# Tuning a minibinder's interface with a YfcL family protein

The target, a YfcL family protein from Thalassotalea: MVHLSDLYHHFDQLAAQDVISDELFASSYIRGFIALSAGEFGDENQVISTPLIEHVSESMTAARTELSPSDREVVKCYWHQLIEQLAVKG

The starting design, a 90-residue minibinder: HPPPTYEIRLILFGKERTEESEKYKIGVIIDKIEDGVKREIGFKLLFVDAFKESIDEIAKKIIEKAKEVDEEVEVDEEELKEKIEEILSQ

Predicted starting complex, target first:
């Protein structure tokens, strides 16, 4: 069972590595969408839910034209990987 | 009770220099401080060209991006410019 605060901690650990990377970019971008969506589903102690994941996915799809094609692919690949990891830990 | 305050954090995701441009891909993270609790409320992606834009102009773009997240964002502009200078010196 993974709480939203656990995911934020994971993103903070990535940022603390102080390395410019596609992973840092994608995680930072996705974290912003999670923060935008999360208020509808609870506070930081919420368990990460399928409705939250779907809401974030819809929001990123709606905003996709903000990104270059290559950045879009980087974000998409990272998000799918993250969802798989959350499902295994769930 | 006191009104909320805000902080802006900047993350460099990429730098590309040519003979005619010096482009930076910058993440703009907006934190809201309310009753002593700091939480991220949004993230915006910003592209700037240091050959074409002054620090003052970049700061205004960042504040504009932050206000897209929360129109009440107010930050110390001199502190923001110092953060921009740190990013551009990387």
């Amino acid at each position: 069972m993974v709480h939203l605060s656990d995911l934020y901690h994971h993103f903070d650990q990535l940022a603390a590595q102080d390395v410019i990377s596609d992973e840092l970019f994608a995680s930072s971008y996705i974290r912003g969408f999670i923060a935008l969506s999360a208020g509808e589903f609870g506070d930081e102690n919420q368990v990460i839910s399928t409705p939250l994941i779907e809401h974030v996915s819809e929001s990123m799809t709606a905003a996709r034209t903000e990104l270059s094609p290559s950045d879009r692919e980087v974000v998409k690949c990272y998000w799918h990987q993250l969802i798989e990891q959350l499902a295994v830990k769930g | 009770h006191p009104p909320p305050t805000y902080e802006i954090r900047l993350i460099l995701f990429g730098k590309e220099r040519t003979e005619e441009s010096e482009k930076y891909k910058i993440g703009v993270i907006i934190d809201k401080i309310e009753d002593g609790v700091k939480r991220e409320i949004g993230f915006k992606l910003l592209f700037v060209d240091a050959f074409k834009e002054s620090i003052d102009e970049i700061a205004k773009k960042i504040i504009e991006k932050a206000k897209e997240v929360d129109e009440e964002v107010e930050v110390d502009e001199e502190e923001l410019k110092e953060k921009i200078e740190e990013i551009l010196s990387q």

The binder lays three strands across a mostly helical patch of the target. At the center is target F25, surrounded by binder F13 from strand 1, K25 from strand 2 and L45 from strand 3. Binder F13 also meets target L24 and S28, binder F43 covers target S28 and Y29, and binder L12 rests against I20 in a target loop. Two salt bridges accompany this packing: binder K25 to target D71, and binder E40 to target R31.

All structures and effects on binding described here are computed, not measured. Each design is made from and compared with the best one so far, the parent sequence.

## 1. L12Y/F47A

With L12Y/F47A the modelled interface improves, and this becomes the parent sequence. On strand 1, the tyrosine lies against target I20 as the leucine did, perhaps offering it a broader surface. Binder position 47, on strand 3, has no consistent contact with the target as either phenylalanine or alanine. This design alone cannot divide the credit between the two mutations.

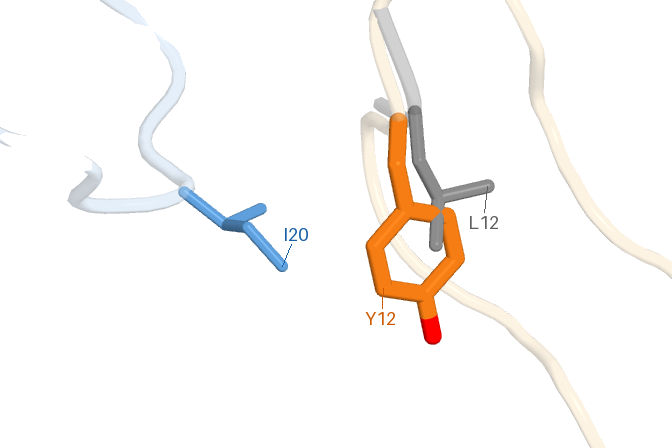
Binder L12Y beside target I20, with the old side chain in gray, the new one in orange and the target in blue. Only one of the repeated predictions is pictured each time, with dashes for its possible hydrogen bonds; the discussion ignores those that don't recur across predictions.

## 2. F13K/F43I

F13K/F43I brings a large predicted loss, and the binder can no longer be placed reliably. In the parent sequence, these two rings together cover target L24, F25, S28 and Y29. Lysine would put a charge on that largely nonpolar surface, and isoleucine would cover less of it than phenylalanine. Either or both could be responsible.

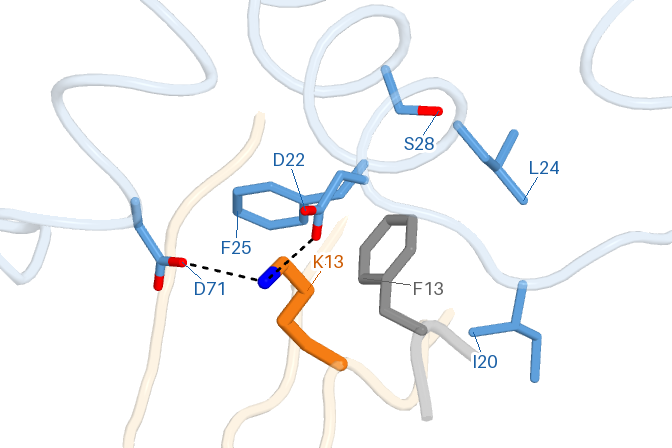
Binder F13K with target I20, D22, L24, F25, S28 and D71.

## 3. Y12W

Y12W makes the modelled interface deteriorate sharply. The tyrosine sat against target I20, whereas the tryptophan design has no dependable pose from which to read contacts. Aromatic character is evidently not enough here, and the larger indole may be hard to fit beside the target loop.

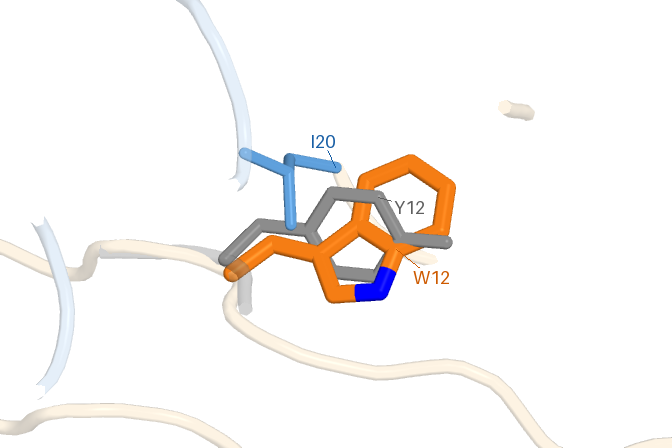
Binder Y12W, overlaid on the parent pose, next to target I20.

## 4. Y12I/K25R/L45F

The triple mutation Y12I/K25R/L45F gives a large predicted loss and leaves the docking uncertain. It alters the binder's contact with target I20, two of its side chains around target F25, and its salt bridge to target D71. Arginine keeps the charge and phenylalanine stays nonpolar, but both are bulkier than what they replace. Crowding is plausible, though it cannot be separated from the effect of Y12I.

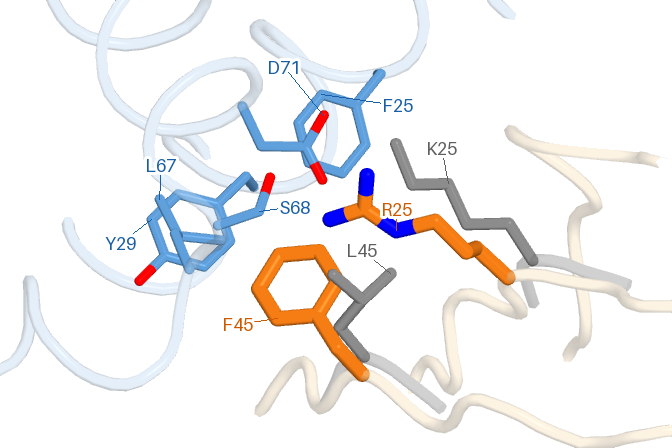
Binder L45F and K25R, overlaid on the parent pose, with target F25, Y29, L67, S68 and D71.

## 5. K25I

With K25I, the modelled interface deteriorates severely, and no convincing pose remains. The binder's lysine does two jobs: it packs against target F25, and its charged tip pairs with target D71. Isoleucine could supply nonpolar surface, but it offers nothing to the aspartate, which probably accounts for the loss.

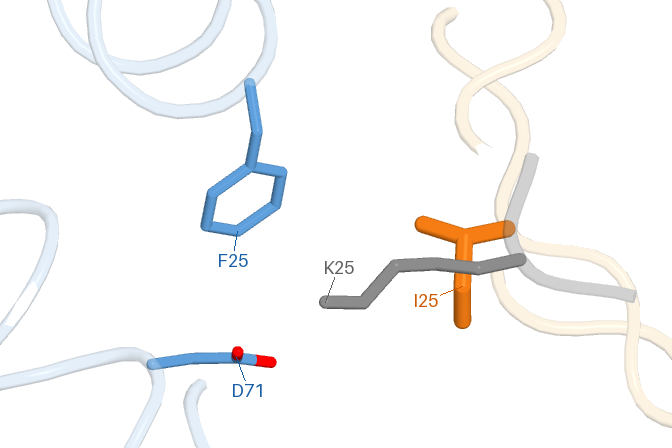
Binder K25I with target F25 and D71.

## 6. K25F

K25F also produces a large predicted loss, again without a reliable placement. A ring could in principle stack against the target's own F25, but it forfeits the salt bridge to target D71. Two differently shaped hydrophobic residues now fare badly here, suggesting that lysine's charge and flexible reach matter.

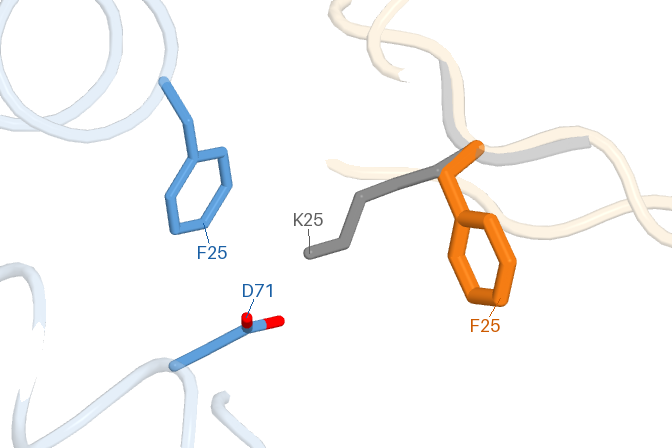
Binder K25F, overlaid on the parent pose, with target F25 and D71.

## 7. Y12L

The reversion Y12L gives a predicted loss, less severe than the preceding ones. Leucine contacted target I20 in the starting design, but with alanine at binder position 47 the pose is now uncertain. This isolates one half of design 1: in the A47 background, tyrosine is favored over leucine at position 12.

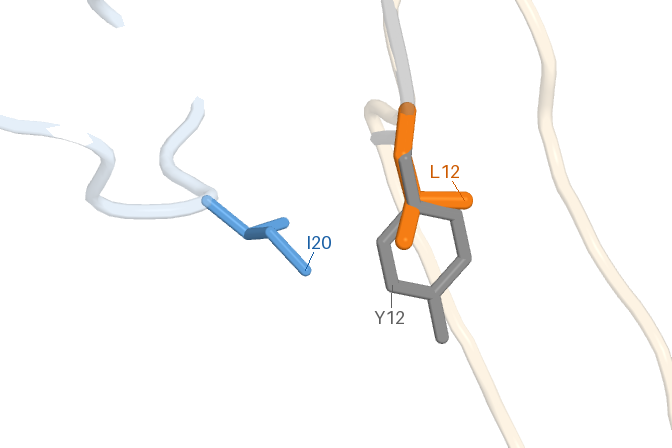
Binder Y12L beside target I20.

## 8. Y12I

Y12I alone causes a steep deterioration of the modelled interface, with no trustworthy pose. It would therefore have been enough to sink design 4. Tryptophan, leucine and isoleucine all trail tyrosine in this parent sequence, which suggests that the fit against target I20 depends on more than hydrophobicity. The contacts do not reveal which feature counts.

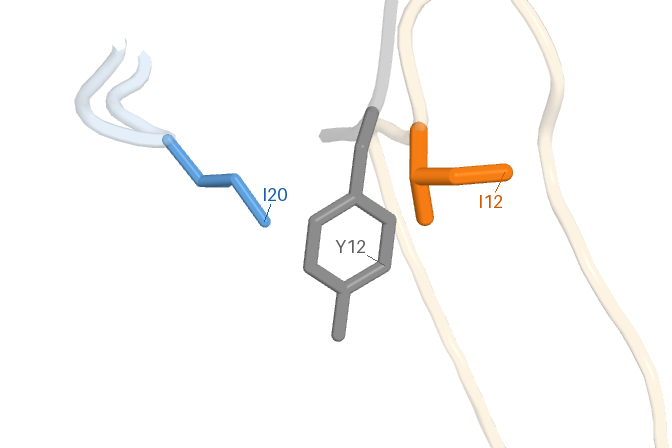
Binder Y12I beside target I20.

## 9. E40R

The charge reversal E40R, on strand 3, leads to a large predicted loss. The binder's glutamate both lay against target R31 and formed a salt bridge with it, while the arginine design has no well-defined docking. Replacing an ion pair with two neighboring positive charges is the likely cause.

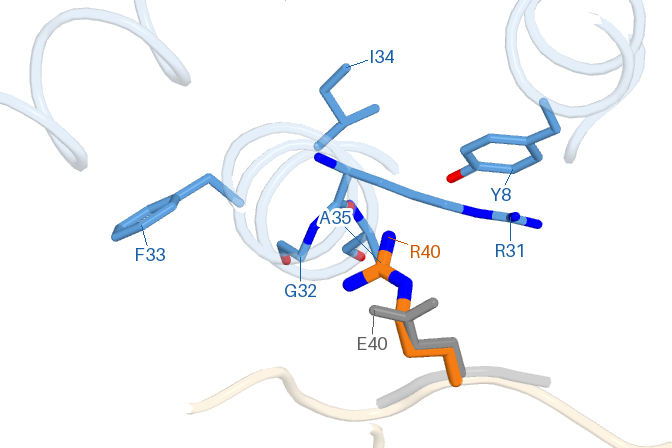
Binder E40R, overlaid on the parent pose, with target Y8 and R31 through A35.

## 10. F13A/K83A

Under F13A/K83A the modelled interface deteriorates greatly, and the binder's placement becomes unreliable. Binder K83, on helix 2, had no lasting contact with the target, whereas binder F13 covered target L24, F25 and S28. Removing that ring is the more likely cause, consistent with design 2, although neither design changes F13 alone.

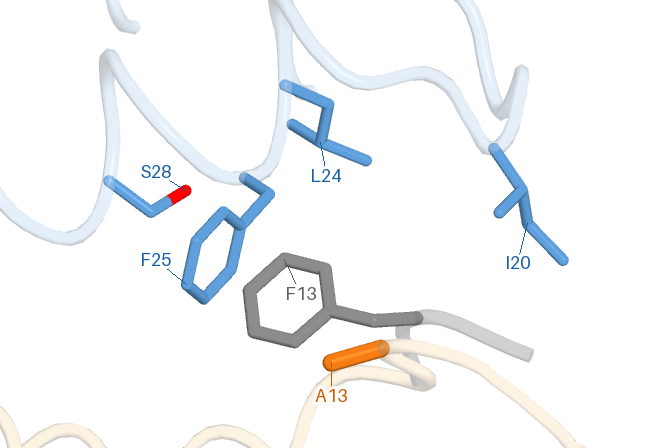
Binder F13A, overlaid on the parent pose, with target I20, L24, F25 and S28.

## 11. A47Y

A47Y yields a large predicted gain and becomes the parent sequence, with Y12 carried along. Where alanine made no regular contact, tyrosine packs against target L67 and hydrogen bonds to the backbone of target S68 and to target D71. It appears to suit this mixed surface because the ring covers a nonpolar side chain while the hydroxyl can both donate and accept hydrogen bonds. The original phenylalanine, which lacks that hydroxyl, did not engage here.

The rest of the interface adjusts. Binder K25 now also packs against target D71, while binder Y12 eases away from target I20 and binder F13 from target S28.

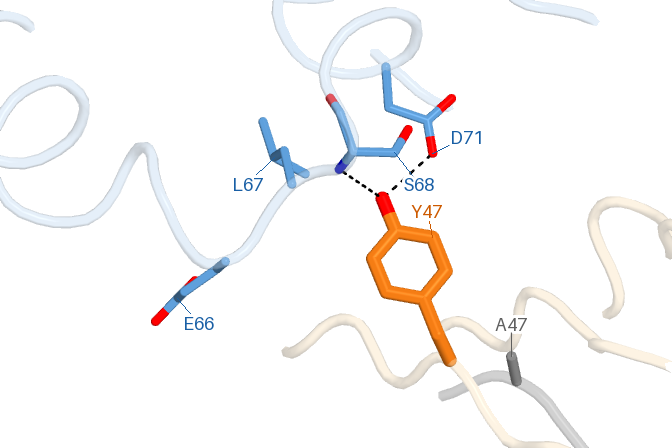
Binder A47Y with target E66, L67, S68 and D71.

## 12. I11L

I11L, on strand 1, results in a predicted loss. The isoleucine only grazed target I20 and S28, and the leucine grazes S28 alone. Meanwhile binder Y12 returns to target I20, and binder K44 gains a salt bridge to target E66. Those look like useful additions, so the contacts do not explain the outcome.

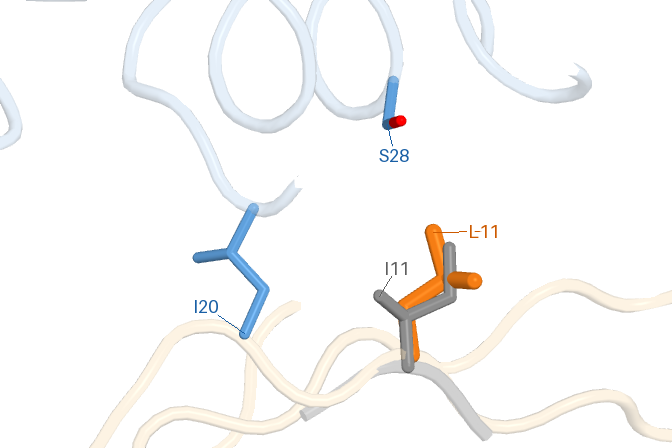
Binder I11L with target I20 and S28.

## 13. E22I/K23R/E40W

With E22I/K23R/E40W, the modelled interface deteriorates. Binder positions 22 and 23, on strand 2, make no persistent target contact before or after. The tryptophan at binder position 40 gives up the salt bridge but lies across target R31 and G32.

Elsewhere, binder E16 gains a hydrogen bond to target S68 and comes close to the like charge of target D71. That repulsion or the missing salt bridge could contribute, but no single mutation can be blamed.

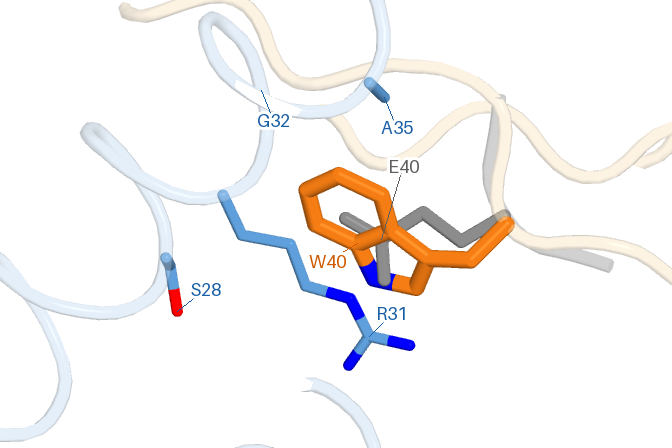
Binder E40W with target S28, R31, G32 and A35.

## 14. R39K/F43A/L45W

R39K/F43A/L45W incurs a large predicted loss, and the binder adopts a different pose. Binder F43 and L45 had together covered target F25, S28 and Y29. Now binder A43 sits against target A35 and L36, and binder W45 contacts L36 and hydrogen bonds to its backbone. Binder position 39 trades a glancing contact with target E44 for a salt bridge to target D12.

Removing one ring from strand 3 and adding a larger one nearby probably spoils the original fit, and the new contacts do not appear to compensate.

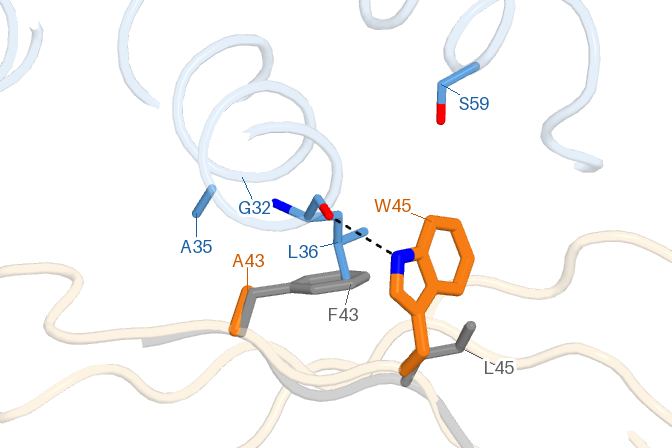
Binder F43A and L45W, with the parent binder overlaid on the new pose, near target G32, A35, L36 and S59.

## 15. I11L/Y12L/E40W

I11L/Y12L/E40W improves the modelled interface, and all three mutations pass into the parent sequence. Binder L11 now packs against target I20, which the isoleucine only brushed, and binder F13 reaches I20 too. Binder position 12 touches it only lightly as either residue, so the tyrosine may have become dispensable once Y47 arrived. Binder W40 again exchanges the salt bridge for packing on target R31 and G32, where glycine's lack of a side chain plausibly leaves room for a flat ring.

Each of these mutations appeared earlier in a design that lost ground. Their value seems to depend on context, and the gain belongs to the combination.

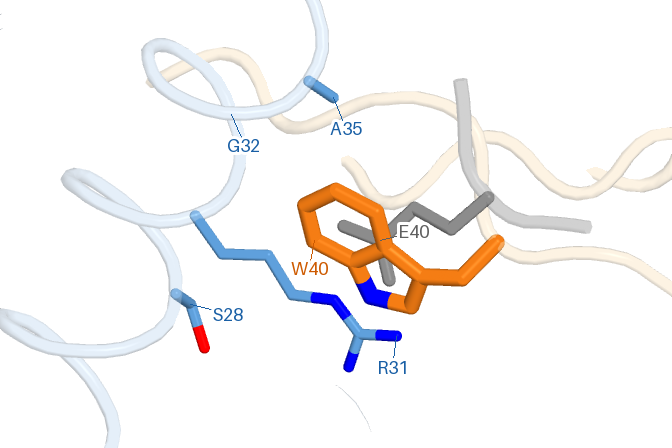
Binder E40W beside target S28, R31, G32 and A35.

## 16. W40D

W40D gives a large predicted loss. The aspartate contacts target R31 and restores a salt bridge to it, but the packing on target G32 disappears, as does that of binder L11 on target I20. In this background, broad coverage of the target helix seems to be worth more than an ion pair from a short side chain.

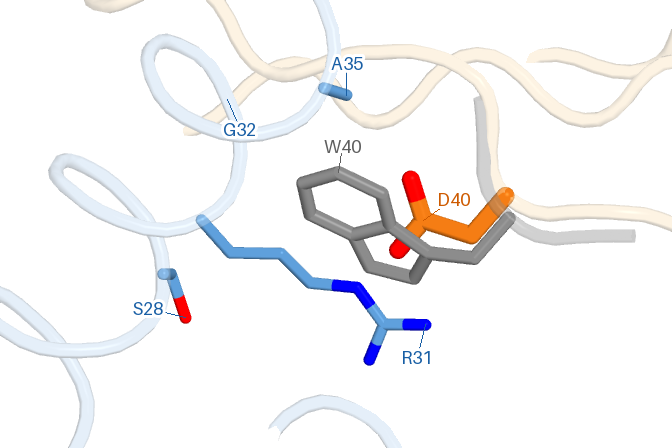
Binder W40D with target S28, R31, G32 and A35.

## The final design

The best overall is design 15, a large predicted gain over the start with a confidently modelled interface. Its net mutations are I11L/E40W/F47Y, since position 12 has returned to leucine.

Its sequence: HPPPTYEIRLLLFGKERTEESEKYKIGVIIDKIEDGVKRWIGFKLLYVDAFKESIDEIAKKIIEKAKEVDEEVEVDEEELKEKIEEILSQ

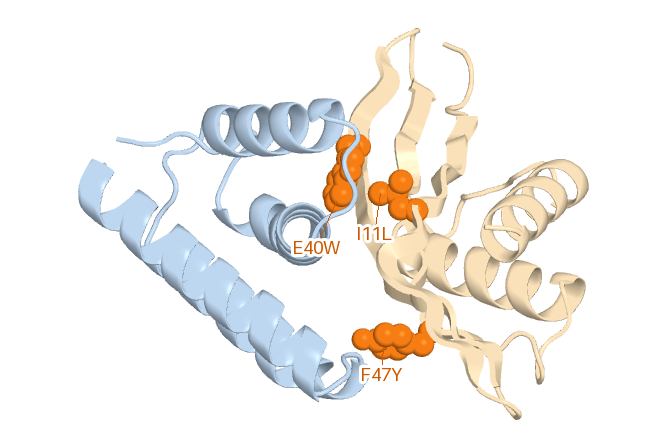
The final complex, with the target in pale blue, the binder in pale orange and the side chains that differ from the start as orange spheres.

## What this target wants from a binder

The predictions favor a nonpolar center, with binder F13, F43 and L45 covering target L24, F25, S28 and Y29, and binder L11 and F13 reaching target I20. Every design that changes F13, F43 or L45 suffers a large predicted loss, though always with several mutations at once.

On one side of this center, the models favor lysine at binder position 25, bridging target F25 and D71, and tyrosine at position 47, packing on target L67 and hydrogen bonding to S68 and D71. That tyrosine is the clearest predicted gain from a single mutation. Binder position 40 needs a partner for target R31. Glutamate serves in the earlier designs, while the best combination uses tryptophan, which also covers target G32.

The predictions argue against a purely hydrophobic residue at binder position 25, arginine at position 40, aspartate in place of W40, and removal of the central aromatic rings. Preferences at binder positions 11 and 12 appear to shift with the rest of the interface, so a result there may not carry over to a new parent sequence.